Interviewer: The target is the DUF7079 domain-containing protein from Malaciobacter molluscorum: MNNDDQLKMWRALSDLFLDTEIEDYIYKYVARTVSECGLSLAEAEEILWYEVYPVLEGNLRIITGVWEGWSDSWLLQNLPAPVRPNSIHGDPSIIKEIKRCWQCVTEAYESQNV

The starting nanobody, numbered sequentially along its chain, is: QVQLQESGGGLVQAGGSLRLSCAASAADVRRYIMGWYRQAPGKERAAAAAALNDKFTNAADSVKGRFTISRDNAKNTVYLQMNSLKPEDTAVYYCAAADAFDISNMYWGQGTQVTVSS

Here is the predicted structure of the unmutated complex.
């Protein structure tokens, strides 16, 4: 995936974090972007959880001056490899909501190329 | 460039409430983390709360449970609801914004005075 496609995918995935109520056209836009970038849904979900989510969540903590950070044990388990989805750090209610939004994206994706 | 305009500061008695507002001017402020900092007399400026949206927020321990940040992206506005105010909350409150993916550059408002009398 080239740099332009990576930015397109990051921009699209970030929309899942930007509004409290996400309308259906956003899910369709994200799904279309996955296809346009030549990604599988699994590859796009990895970008969501390993790249977009950690950056936004980490930056929010830094700005508030409340840096709980990654634990030493988490860092040792995940350096140099990316975090696996089942070890995602953060507020469980936010993680649950993003998983719900991702399910909506996958449903939109499946309906677009039938 | 992001320009920020605070409003809603003023004088309030201890135990009271204020709501601060910050309007942002930018093409797509939804990609910005927005928040509130405060600087009390003789103290360093410190973060109070920040939000990417109403579901992604964080707040300093000193104000958790009393201050609530919320955000209306349709109006490009962030709010700080300040309840159970104490004299030690007296400070200049600054709105701040940073690109959510690159927080090295922060944009600042001019500040609004909050004074809590006992």
């Amino acid at each position: 995936m080239n740099n332009d496609d990576q930015l397109k995918m990051w921009r699209a995935l970030s929309d899942l974090f930007l509004d409290t109520e996400i309308e259906d056209y956003i899910y369709k836009y994200v799904a279309r972007t996955v296809s346009e970038c030549g990604l599988s849904l699994a590859e796009a979900e990895e970008i969501l959880w390993y790249e977009v989510y950690p950056v936004l969540e980490g930056n929010l903590r830094i700005i508030t001056g409340v840096w709980e950070g990654w634990s030493d044990s988490w860092l040792l388990q995940n350096l140099p490899a990316p975090v696996r989805p089942n070890s995602i750090h953060g507020d469980p209610s936010i993680i649950k909501e993003i998983k719900r939004c991702w399910q909506c994206v996958t449903e939109a994706y499946e309906s677009q190329n039938v | 460039q992001v320009q920020l305009q605070e409003s809603g500061g003023g004088l309030v008695q201890a135990g009271g409430s204020l709501r601060l507002s910050c309007a942002a001017s930018a093409a797509d402020v939804r990609r910005y983390i927005m928040g509130w900092y405060r600087q009390a007399p003789g103290k360093e400026r410190a973060a109070a709360a920040a939000a990417l949206n109403d579901k992604f927020t964080n707040a300093a321990d000193s104000v958790k449970g009393r201050f609530t940040i919320s955000r209306d992206n349709a109006k490009n506005t962030v709010y700080l609801q300040m309840n159970s105010l104490k004299p030690e909350d007296t400070a200049v409150y600054y709105c701040a914004a940073a690109d959510a993916f690159d927080i090295s550059n922060m944009y600042w408002g001019q500040g609004t005075q909050v004074t809590v009398s006992s």

Designer: All structures and outcomes here are computed predictions, not measurements, and real binding may differ.

Interviewer: The first round makes the binder replacements R31→H and N58→L. Do they favor binding?

Designer: They are predicted to favor it, and become the parent sequence. The start has no reliable pose; now CDR1's H31 grazes target R11 and L18, while CDR2's L58 rests against target L60, R61 and V66. Leucine plausibly suits that largely nonpolar patch better than asparagine.

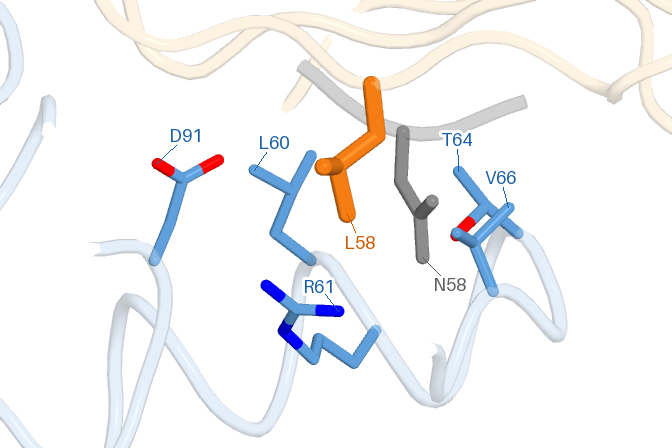
N58→L near target L60, R61 and V66, with the old side chain gray, the new orange and target residues blue. These views use one predicted model apiece and draw its polar contacts as dashes; the text goes by what most predictions agree on, which may be fewer bonds.

Interviewer: Is H31→R with N53→S an improvement?

Designer: No, a predicted step backward. N53 in CDR2 hydrogen-bonds to the backbone of target F17 and lies against F17 and L18. Shorter serine might miss that bond here, but the variant's placement is too uncertain to tell.

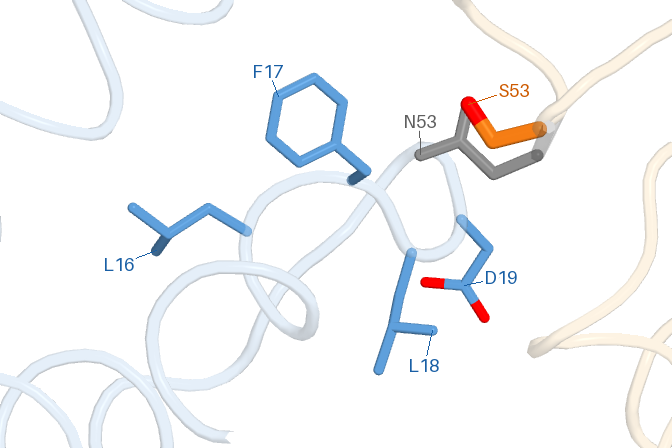
N53→S beside target F17, L18 and D19.

Interviewer: How does L58→N with M106→P compare with the parent sequence?

Designer: It probably underperforms by a wide margin, with no dependable pose. Asparagine puts a polar group back by target L60 and V66, while proline replaces a CDR3 methionine touching target I63 and may distort the loop.

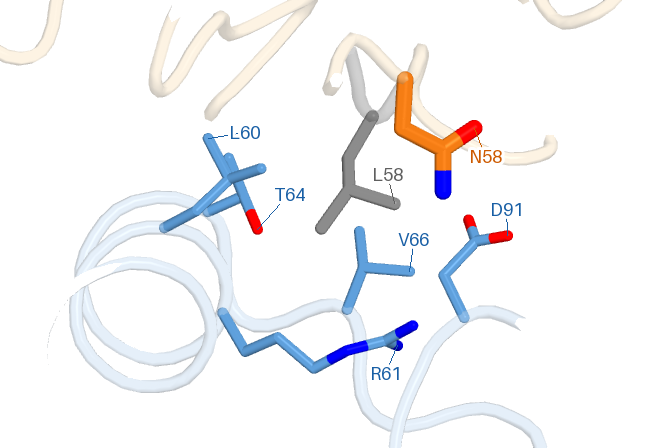
L58→N near target L60, R61 and V66, overlaid on the parent's pose.

Interviewer: What are N53→E and F56→N likely to do to binding?

Designer: Likely diminish it sharply; the model cannot settle on a placement. F56 in CDR2 meets target F17, I94, E97 and I98, a mostly greasy surface that asparagine would cover poorly. Glutamate also cannot donate a hydrogen bond to the target's backbone as asparagine can.

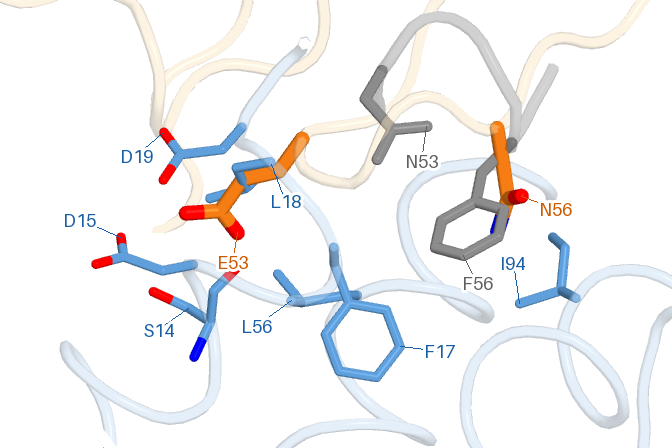
F56→N and N53→E near target F17, L18 and I94, overlaid on the parent's pose.

Interviewer: Do I33→L, I103→F and M106→F favor or disfavor binding?

Designer: They are predicted to disfavor it strongly, leaving no convincing pose. All three original side chains touch target I63, with I33 also reaching L60 and I103 reaching I62. The replacements remain hydrophobic, so shape or crowding may be the trouble.

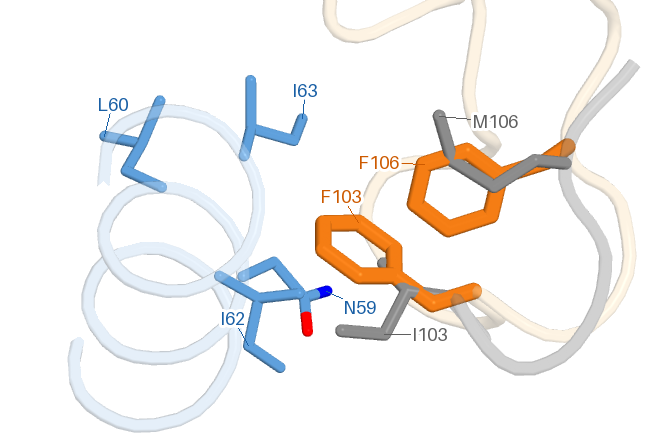
I103→F and M106→F by target N59, I62 and I63.

Interviewer: Does combining I33→T, L52→E, A98→L and F101→I improve on the parent sequence?

Designer: No, it is a large predicted setback, without a clear docking. Binder L52 sits among target F17, L18, L56 and L60, where burying a charge should be costly. Threonine and isoleucine shrink side chains facing target I63 and V55, respectively, while leucine enlarges an alanine that skims I63.

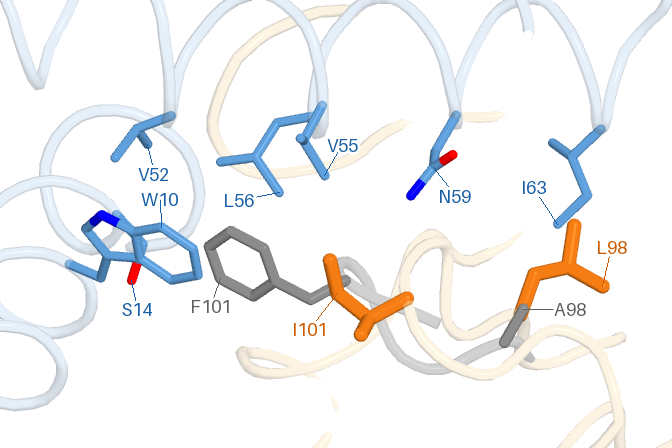
F101→I and A98→L near target V55, L56 and I63, overlaid on the parent's pose.

Interviewer: How would you evaluate R30→K, L52→F and F101→L?

Designer: They probably underperform the parent sequence, and their pose is uncertain. Binder R30 forms a salt bridge with target D19, and F101 in CDR3 contacts target S14, V55 and L56. Charge and hydrophobicity are preserved, so these contacts offer no simple explanation.

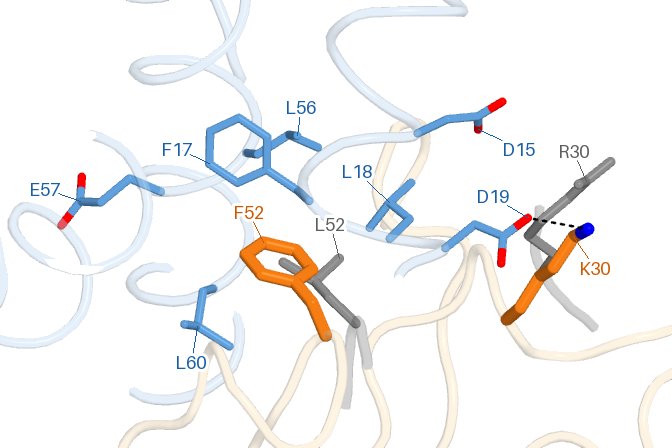
L52→F and R30→K near target L18, D19 and L56.

Interviewer: What should Y32→W, F56→I and I103→D do to binding?

Designer: Likely little, so the parent sequence stays. The modelled pose is different, though. Binder I56 moves to target E45, E46, W49 and Y50, and D103 only brushes target K96, away from I103's partners N59, I62 and I63. Position 32 loses its faint touch on target L18. This tie says little about what the original site tolerates.

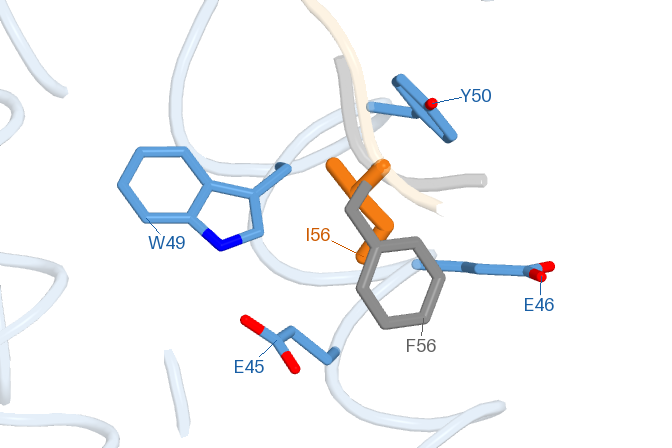
F56→I by target E45, E46, W49 and Y50, with the old binder overlaid on the new pose.

Interviewer: Do K55→R, F56→W and A100→I favor binding?

Designer: They are predicted to, and all three are carried forward. Tryptophan keeps target F17 and I94 and trades E97 and I98 for Y53, L56, E57 and L60. Binder I100 contacts target L56 instead of L18, retaining its backbone hydrogen bond to N59. R55 still touches target E97, without lysine's salt bridge or its closeness to positive target R100. Binder R30 also loses its salt bridge, so broader hydrophobic burial may outweigh those ion pairs.

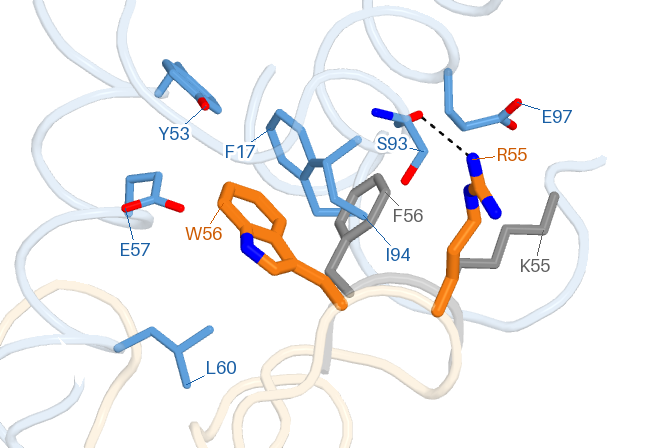
F56→W and K55→R among target F17, Y53, L60, I94 and E97.

Interviewer: Are L52→W, L58→V, A59→L and I100→T an improvement?

Designer: No, a major predicted decline, with no trustworthy pose. Binder L52 and I100 both lean on target L56, which tryptophan might crowd and threonine cover less well. Valine shortens the reach toward target L60, R61 and V66, and leucine adds bulk where alanine scarcely meets V66.

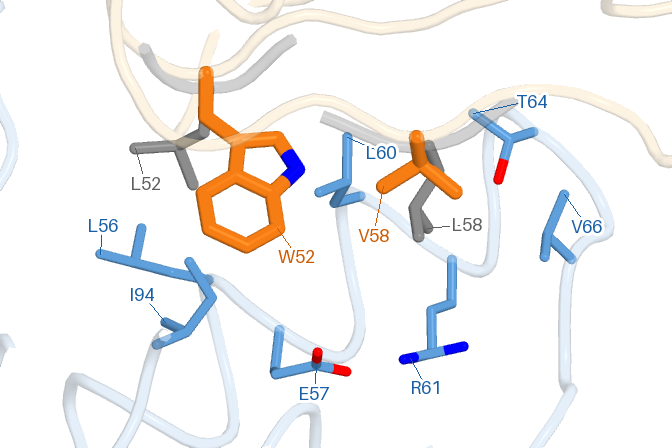
L52→W and L58→V near target L56, L60 and V66, overlaid on the parent's pose.

Interviewer: How do D54→N, F101→Y and I103→D fare against the parent sequence?

Designer: They probably fall far short, and no placement is reliable. Binder F101 now nestles against target W10, S14, V52 and L56, perhaps without room for a hydroxyl. Aspartate puts charge where isoleucine meets target N59 and I62. Binder D54 has just a glancing contact with target T20.

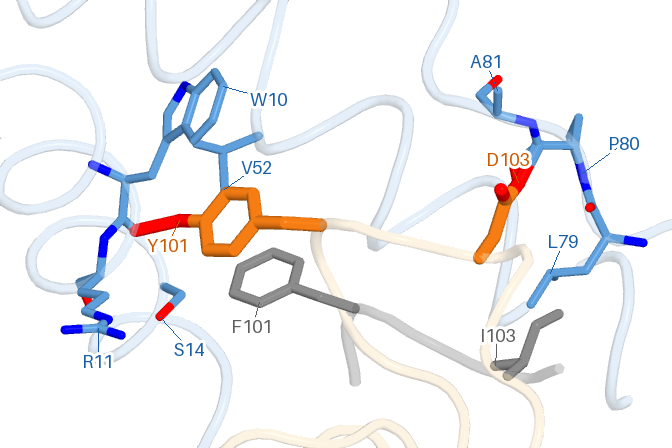
F101→Y and I103→D, with target W10, S14 and V52.

Interviewer: What is the likely effect of I33→R, L52→R and R55→G?

Designer: Much weaker predicted binding, with the pose unresolved. The new arginines bring long, charged chains to positions facing target L56, L60 and I63, probably a poor match. Glycine also removes the side chain that touches target E97.

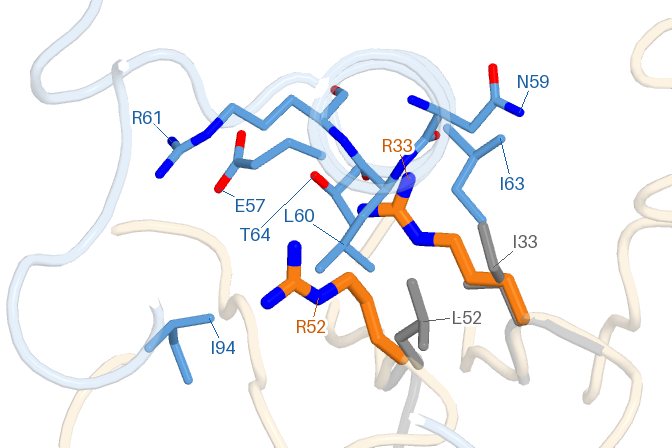
I33→R and L52→R near target N59, L60 and I63, overlaid on the parent's pose.

Interviewer: Do I33→L, N53→Q, L58→Y and F101→H favor or disfavor binding?

Designer: They are expected to disfavor it heavily, with no firm placement. Histidine is more polar than the phenylalanine beside target W10 and V52. The others alter branching or size against target I63, F17 and V66, respectively, and any could contribute.

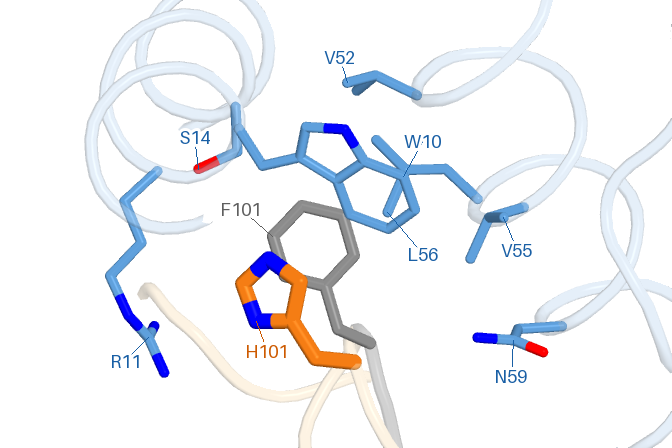
F101→H near target W10, V52 and L56, overlaid on the parent's pose.

Interviewer: Is D102→S with I103→Y an improvement?

Designer: No, a long step backward in the prediction, and the docking becomes unclear. Binder D102 hardly touches target N59, though it could shape CDR3. Tyrosine may be too bulky where I103 meets target N59 and I62.

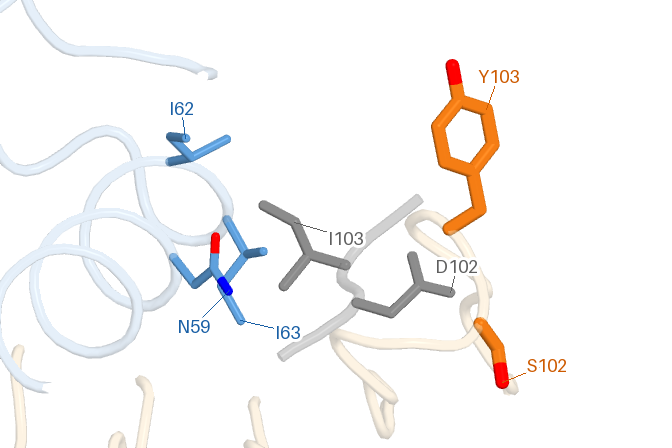
I103→Y and D102→S by target N59, I62 and I63, overlaid on the parent's pose.

Interviewer: How do you assess H31→R, N53→S, D54→S and D99→N?

Designer: They probably outperform the parent sequence, and all are kept. Binder R31 retains histidine's contact with target L18, adding a hydrogen bond to S14 and a salt bridge with D15. S53 exchanges asparagine's contacts with target F17 for L18. S54 hydrogen-bonds to target D19 through backbone and side chain, while position 99 still has no steady contact. Removing negative charge near this acidic stretch may help. The first two replacements did worse in round two, so their value appears to depend on the surrounding sequence.

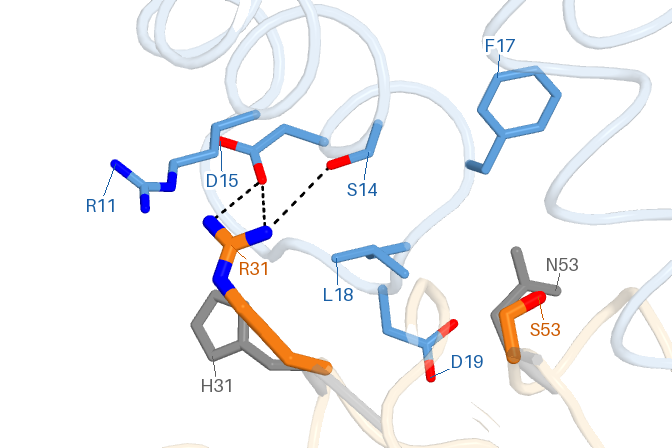
N53→S and H31→R near target S14, D15, L18 and D19.

Interviewer: What are R30→L and I103→L likely to do?

Designer: Likely nothing much, so neither is kept. Binder L30 rests on target D19 in place of arginine's hydrogen bond to its backbone. L103 keeps target N59 and I62 but loses I63. A salt bridge from binder D28 to target R11 appears as one from binder K64 to target E68 disappears, so gains and losses may cancel.

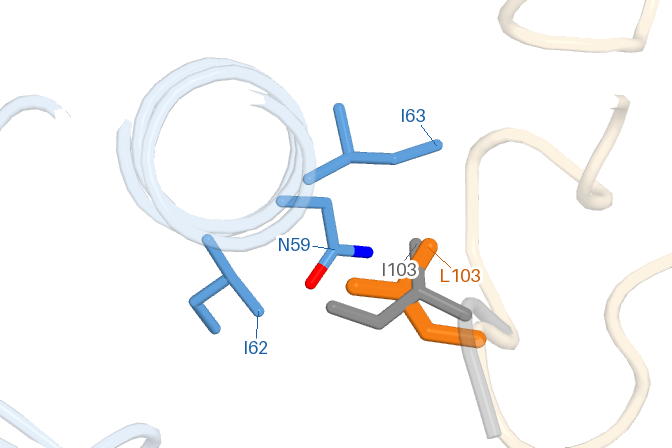
I103→L by target N59, I62 and I63.

Interviewer: Which design comes out best overall?

Designer: The one from round fifteen, predicted to be far better than the start, with moderate confidence in its interface: QVQLQESGGGLVQAGGSLRLSCAASAADVRRYIMGWYRQAPGKERAAAAAALSSRWTLAADSVKGRFTISRDNAKNTVYLQMNSLKPEDTAVYYCAAANIFDISNMYWGQGTQVTVSS

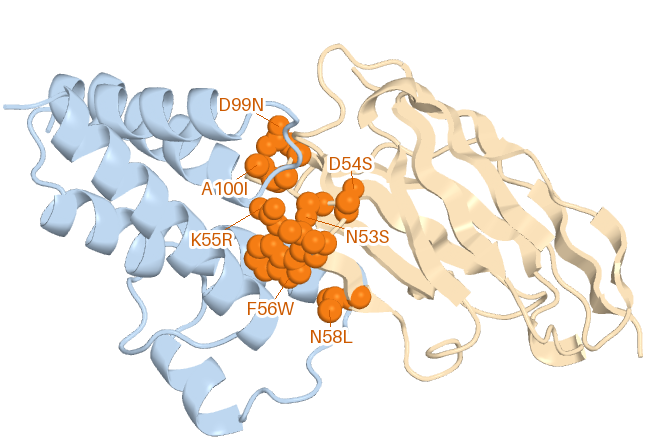
The final complex, with the target pale blue, the binder pale orange and side chains that differ from the start as orange spheres.

Interviewer: What does this target want from a binder?

Designer: The predictions favor hydrophobic coverage of its helices. That means tryptophan at binder position 56 against target F17, Y53, L60 and I94, and phenylalanine at 101 against target W10 and V52. Aliphatic side chains at binder 33, 52, 58, 100 and 103, with methionine at 106, cover target L56, L60, I62, I63 and V66.

Along the acidic edge, they favor binder R31 pairing with target D15, and small, neutral serines at 53 and 54 beside target L18 and D19. They argue against charged or polar groups at the hydrophobic positions, and against extra aromatic bulk at 52, 58, 103 and 106. Every round changes several residues, so these preferences are inferred from combinations.